# Designing a minibinder against RimI

The target is ribosomal protein S18 acetylase RimI from Bacillales.

Target sequence: MRIERITYDTIPSVVKLFDAYRQFYKQPGDKKAAEEFLMERITKGESVIFAAYEDEQPAGFVQLYPTFSSVAMQKMYILNDLFVAENFRKSGVGRKLMETIFAFCKEDKARSVILETAADNYSAQRLYEQLGMKLDGVKHYEMNFES

Starting minibinder sequence: GLKFLKYIEDEKGRLKAMRAFYEISDILKKGKKITPEQKKKYMKMLGLKDEEDFDLFVEAIKKYGGLKFYDFVDEFVELLEEKNQ

A model of the two together, with the target as the first chain:
Amino acid sequence: MRIERITYDTIPSVVKLFDAYRQFYKQPGDKKAAEEFLMERITKGESVIFAAYEDEQPAGFVQLYPTFSSVAMQKMYILNDLFVAENFRKSGVGRKLMETIFAFCKEDKARSVILETAADNYSAQRLYEQLGMKLDGVKHYEMNFES
Amino acid sequence: GLKFLKYIEDEKGRLKAMRAFYEISDILKKGKKITPEQKKKYMKMLGLKDEEDFDLFVEAIKKYGGLKFYDFVDEFVELLEEKNQ
Repeated sequence: MRIERITYDTIPSVVKLFDAYRQFYKQPGDKKAAEEFLMERITKGESVIFAAYEDEQPAGFVQLYPTFSSVAMQKMYILNDLFVAENFRKSGVGRKLMETIFAFCKEDKARSVILETAADNYSAQRLYEQLGMKLDGVKHYEMNFES
Repeated sequence: GLKFLKYIEDEKGRLKAMRAFYEISDILKKGKKITPEQKKKYMKMLGLKDEEDFDLFVEAIKKYGGLKFYDFVDEFVELLEEKNQ
């Protein structure tokens, strides 16, 4: 297994994975839109992406969005996407991607990385807890402006 | 117009063009001007051989840079076609 940070030159290797990830979350497939979205985020320095490869086949990816803690006056990261292709599940790809972003965040001197996961996604929750992440006690509120 | 559309049909040409689009958009958003060195760089990335076509690309970004890349391309190609009539 090889893990690599994605740049604008290597975006094509993750477009299929990102499109599949969106379809897993019940969105229509659109590789053209996926490519545009990922290119814009990477080119503008608005995300950090790592991809895992098995025998040079894209097996999974993780995407971080940079943010800040105002109280700490430090950078943070939001782990927004973690996806492992079906053929590579239960092979340690997800764990290795998580370990990679923890090392990246530490080297980049980030205060922390935070994430949200579905209440019923027990396998992901177990992974995060095994890796030392802790459930926080905050409530999240949303105002939707699209409807 | 047609030469630029063919350039971005190729994966490498498309990625270079998208990068140039987003980088130029950011430079202009920050109130900066494109330097002569940047002009040479971006013309190569865009596959544009004519400096007037590049100047048109920059002007198009000022007007249409808020669009998605492919929607911007449609507007830019239309401007190129109008220039050549």

All structures and effects on binding described here are computed predictions, not measurements.

## Candidate 1

What do R14H in the binder's helix 2 and Y70H in its helix 5 do together?

Result: Predicted affinity falls sharply. In the starting design, R14 forms a salt bridge with target E35, while Y70 rests against target K32 and E36, with a backbone hydrogen bond to E36. Histidine is shorter than either and mostly uncharged, so it may fill neither role. The candidate cannot be placed reliably, and the starting sequence remains the working design.

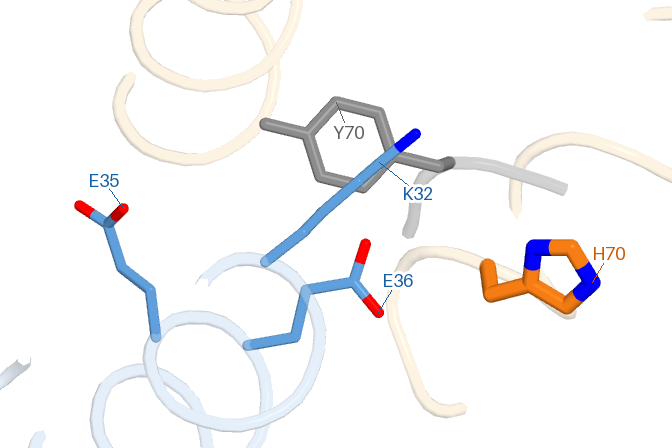
Y70H near target K32, E35 and E36, with the old side chain gray, the new one orange and target residues blue. Each close-up shows one of several predicted models, with close polar atoms joined by dashes; the text counts only contacts that most of the models share.

## Candidate 2

How does the binder fare with R19H and D26H, both in helix 2?

Result: Predicted affinity rises. H19 keeps the arginine's contact with target Y8 and adds packing and a hydrogen bond with target T43. Binder L15 also gains contact with target D9, and binder M18 with target E36. Position 26 makes no lasting contact before or after, though this pair alone cannot assign credit. Both edits enter the working design.

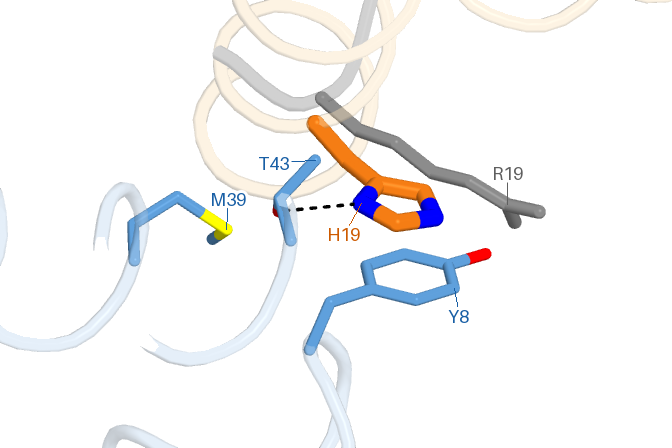
R19H with target Y8, M39 and T43.

## Candidate 3

What follows from R14L in helix 2?

Result: Predicted affinity is much lower, and no dependable binding arrangement emerges. Leucine cannot replace the salt bridge to target E35, which suggests that this charge pair helps anchor the binder. R14 stays.

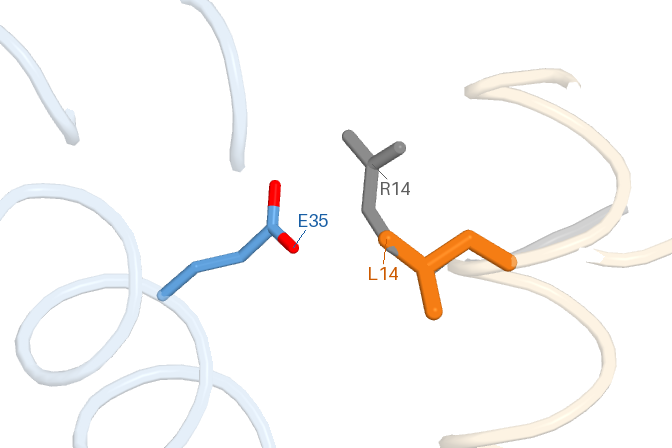
R14L overlaid on the earlier design's pose, beside target E35.

## Candidate 4

E11Q turns an acid in helix 2 into an amide. What is the effect?

Result: The edit is expected to reduce affinity greatly. E11 lies against target P12, whereas the Q11 candidate has no reliable placement. That contact does not explain the loss, since glutamine is almost the same size. E11 is retained.

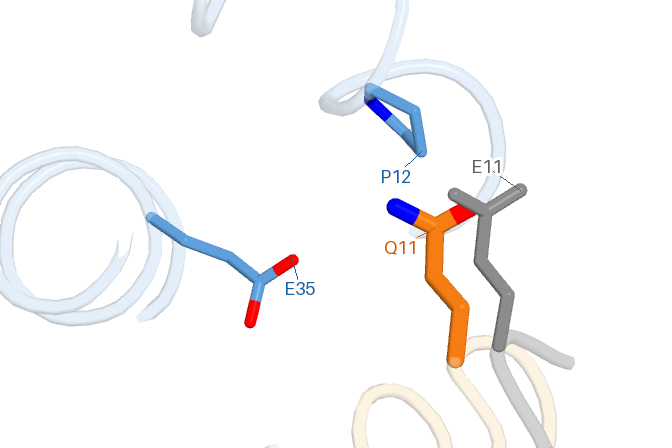
E11Q with target P12 and E35.

## Candidate 5

What happens when L15N in helix 2 accompanies Y70E in helix 5?

Result: Predicted affinity falls steeply, leaving the binding geometry uncertain. L15 sits against target D9, P12 and M39, a partly nonpolar patch that may suit asparagine poorly. Y70E replaces a ring lying on target K32 and E36 with an acid that E36 could repel. Either edit could be responsible, and neither is kept.

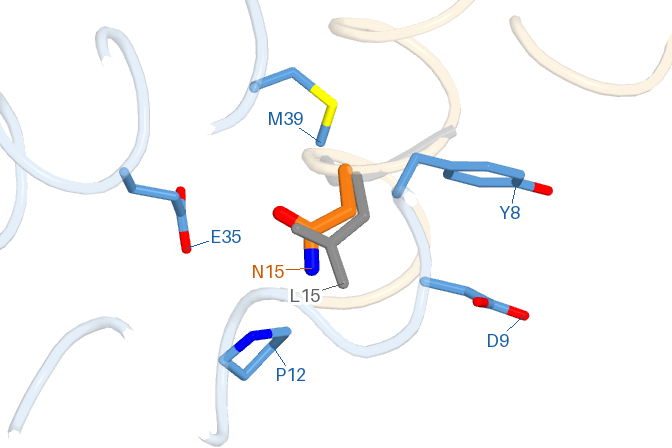
L15N overlaid on the earlier design's pose, with target Y8, D9, P12, E35 and M39.

## Candidate 6

How does F69R in helix 5 compare with the working design?

Result: Predicted affinity is far lower, with no trustworthy model of the complex. F69 only grazes target E36, so direct contact explains little. The ring may instead support the binder's own packing, and it stays.

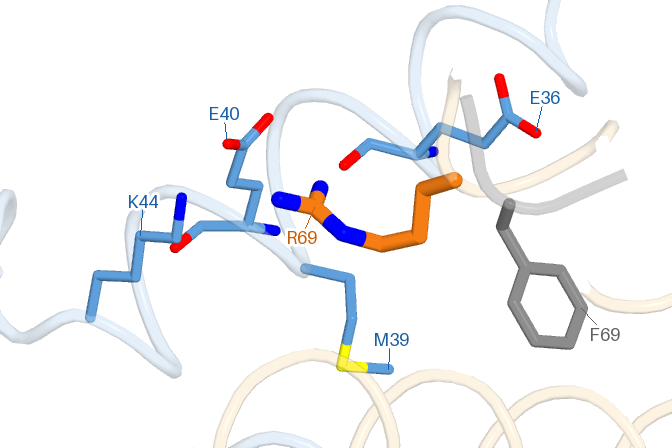
F69R overlaid on the earlier design's pose, with target E36, M39, E40 and K44.

## Candidate 7

What does E23L in helix 2 do?

Result: It is expected to enhance affinity. Both side chains touch target T43, but leucine probably suits the threonine's methyl group better and avoids partly burying a charge. L23 joins the working design.

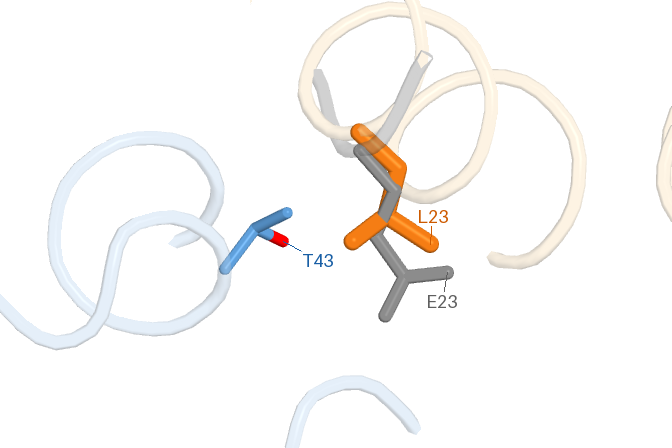
E23L beside target T43.

## Candidate 8

What comes of combining L23F in helix 2 with Y70A in helix 5?

Result: Predicted affinity falls a long way, and the binder's position becomes uncertain. Phenylalanine may crowd target T43, where leucine fits, while alanine removes the ring that meets target K32 and E36. The effects cannot be separated, and both edits are dropped.

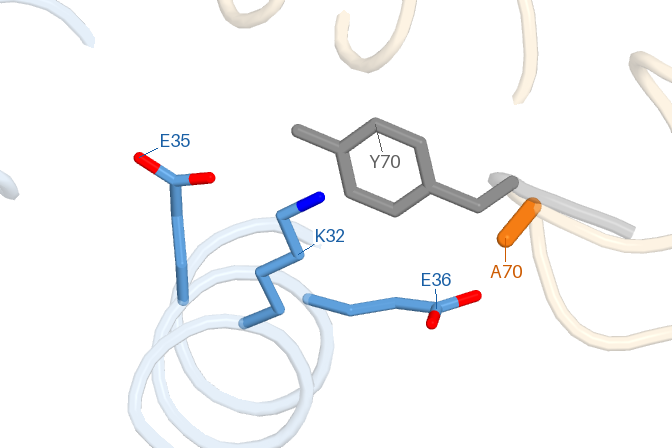
Y70A with target K32, E35 and E36.

## Candidate 9

H19R restores the original residue at this helix 2 position. How does it fare?

Result: Predicted affinity is much lower. Arginine still touches target Y8 but loses the packing and hydrogen bond with target T43. This isolates position 19 and suggests that the compact histidine ring is better placed to meet the threonine. H19 stays.

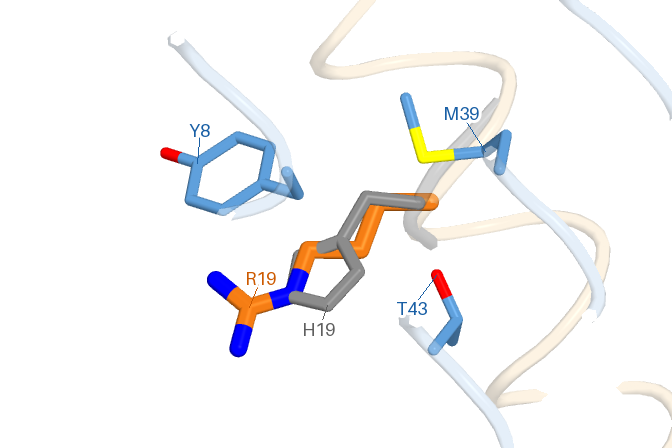
H19R with target Y8, M39 and T43.

## Candidate 10

What if H19R is paired with F69D in helix 5?

Result: The pair is expected to reduce affinity severely, and it yields no convincing placement. H19R removes the histidine bonded to target T43. F69 rests on target E36 in the working design, so aspartate could add repulsion, but its share is unknown because H19R is costly alone. Neither edit is adopted.

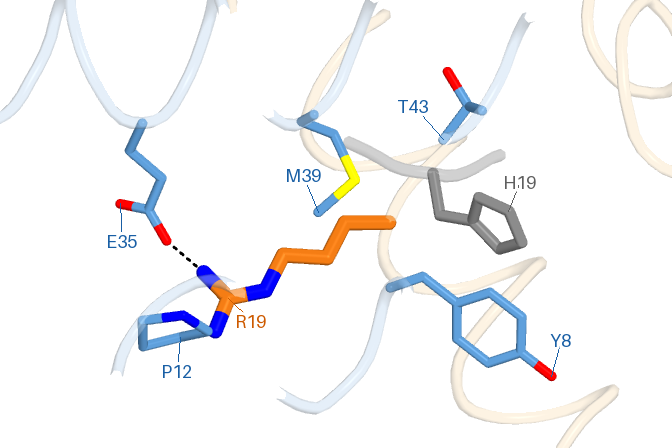
H19R with target Y8, P12, E35, M39 and T43.

## Candidate 11

How do L15Y and H19R, both in helix 2, act together?

Result: Predicted affinity falls heavily, and the complex cannot be modelled with confidence. Tyrosine may be too bulky for leucine's place against target D9, P12 and M39, although losing the H19 hydrogen bond to target T43 could account for the fall. The working design stands.

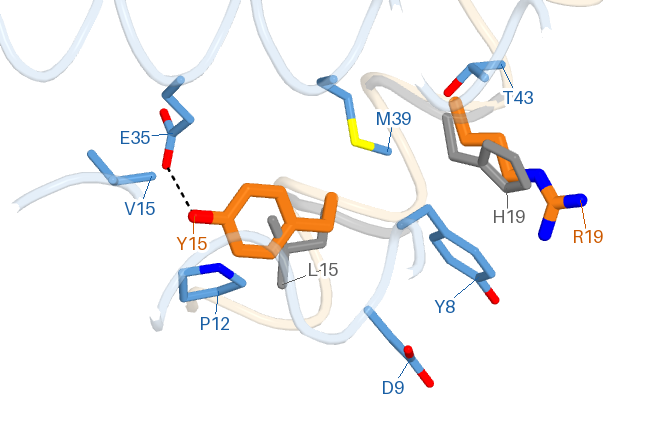
L15Y and H19R with target Y8, D9, P12, V15, E35, M39 and T43.

## Candidate 12

K49E reverses a charge in a binder loop. What follows?

Result: Predicted affinity is about the same. Neither residue engages the target consistently, which probably explains why the charge matters little. K49 is retained.

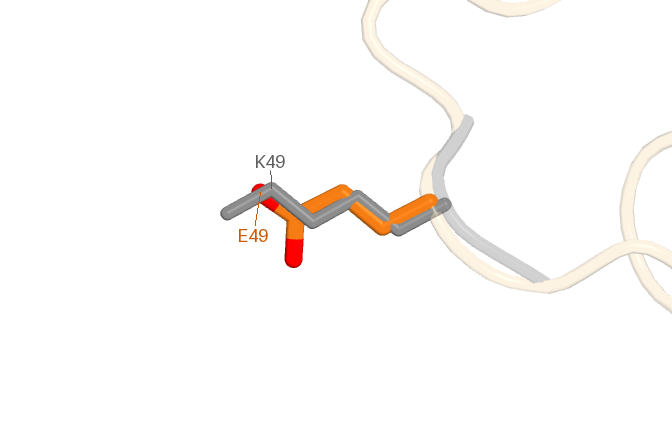
K49E, with no target residue close enough to draw.

## Candidate 13

K29E reverses a charge in helix 2. What follows?

Result: Predicted affinity is higher. K29 has no lasting target contact, but E29 forms a salt bridge with target K44. Binder H26 now also leans on that lysine, and binder Y70 gains a hydrogen bond to target E35. Pairing opposite charges appears to extend the interface along the helix, and E29 is carried forward.

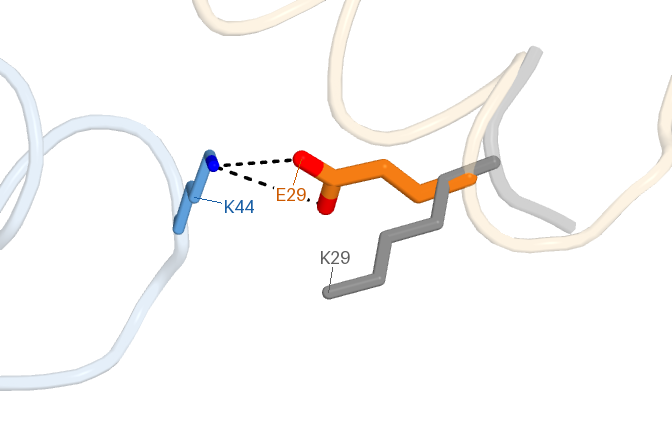
K29E beside target K44.

## Candidate 14

What is the effect of I8V in helix 1?

Result: Predicted affinity holds roughly level. Neither side chain makes a stable target contact, and the binder seems to tolerate the slightly smaller valine. The working design keeps I8.

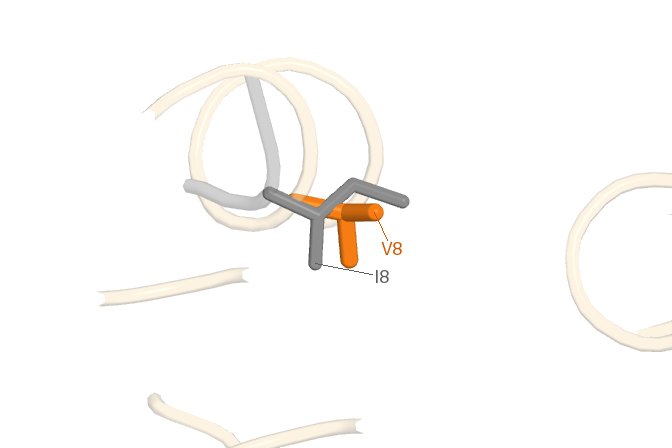
I8V, with no target residue near enough to show.

## Candidate 15

How does the binder respond to L15E and Y22W in helix 2?

Result: Predicted affinity is far lower, with no well-defined binding arrangement. L15E puts a charge where leucine meets target P12, M39 and the acidic D9. Y22 lies across target M39, E40, T43 and K44, where the larger tryptophan may not fit. Either could cause the loss, and both are discarded.

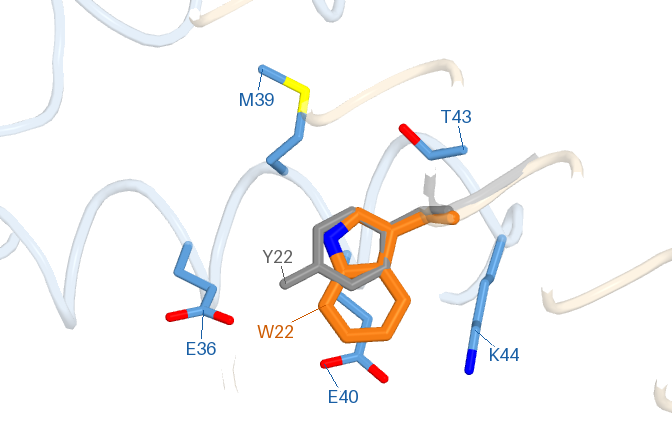
Y22W with target E36, M39, E40, T43 and K44.

## Candidate 16

What happens with L15I in helix 2?

Result: Predicted affinity is essentially unchanged. Isoleucine keeps the contacts with target D9, P12 and M39 and adds target Y8, while binder H19 reaches target M39. A similarly sized hydrophobic residue apparently serves as well, and the added contacts bring no clear gain. L15 stays.

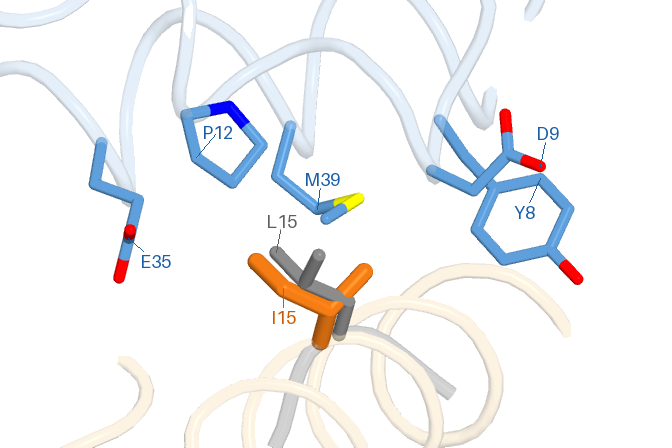
L15I with target Y8, D9, P12, E35 and M39.

## Candidate 17

What does K83A in helix 5 do?

Result: Predicted affinity stays about level. Position 83 has no persistent target contact with either residue, so shortening it presumably leaves the interface alone. The edit is not carried forward.

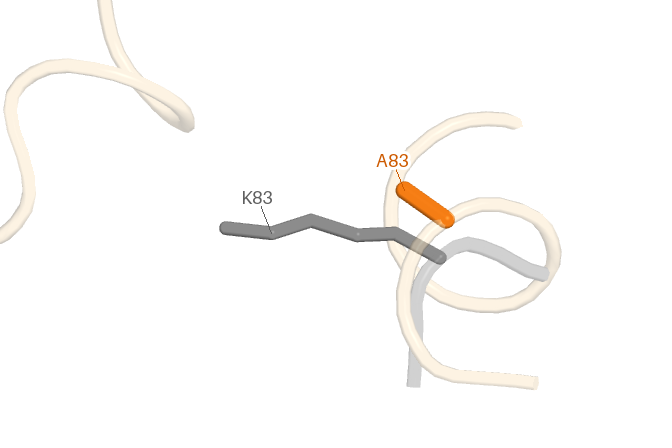
K83A, with no target residue within drawing range.

## The final design and what the target favors

The best design carries R19H, E23L, D26H and K29E. Its predicted affinity is far higher than the starting design's, and its interface is modelled with confidence.

Final sequence: GLKFLKYIEDEKGRLKAMHAFYLISHILEKGKKITPEQKKKYMKMLGLKDEEDFDLFVEAIKKYGGLKFYDFVDEFVELLEEKNQ

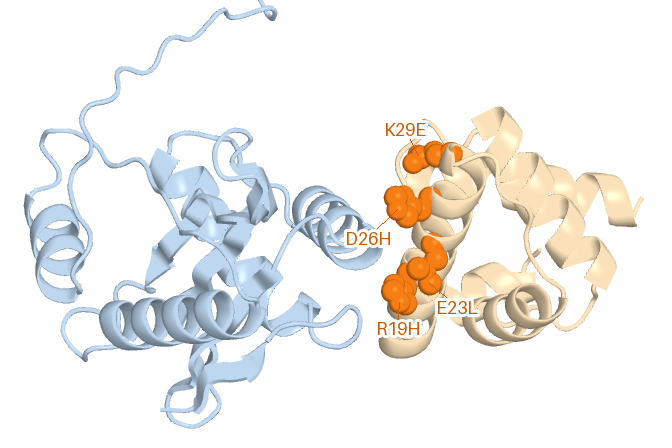
The final complex, with the target pale blue, the binder pale orange and side chains that differ from the start as orange spheres.

The predictions favor an interface carried by the binder's helix 2, with a largely nonpolar middle flanked by complementary charges: positive R14 for target E35 and negative E29 for target K44. Between them, binder L15, M18 and Y22 gather around target M39, with leucine or isoleucine suiting position 15. Target T43 is best served by a hydrogen-bonding histidine at 19 and a hydrophobic leucine at 23. Binder E11 and H26 meet target P12 and K44 respectively, and from helix 5 the aromatic Y70 engages target K32, E35 and E36.

The single edits to avoid, according to the predictions, are R14L, E11Q, H19R and F69R. Polar or bulky residues at binder position 15, tryptophan at 22, phenylalanine at 23 and replacements for Y70 also warrant caution, though they appear only in paired edits. The edits tried away from the interface, at binder positions 8, 49 and 83, offer no predicted benefit.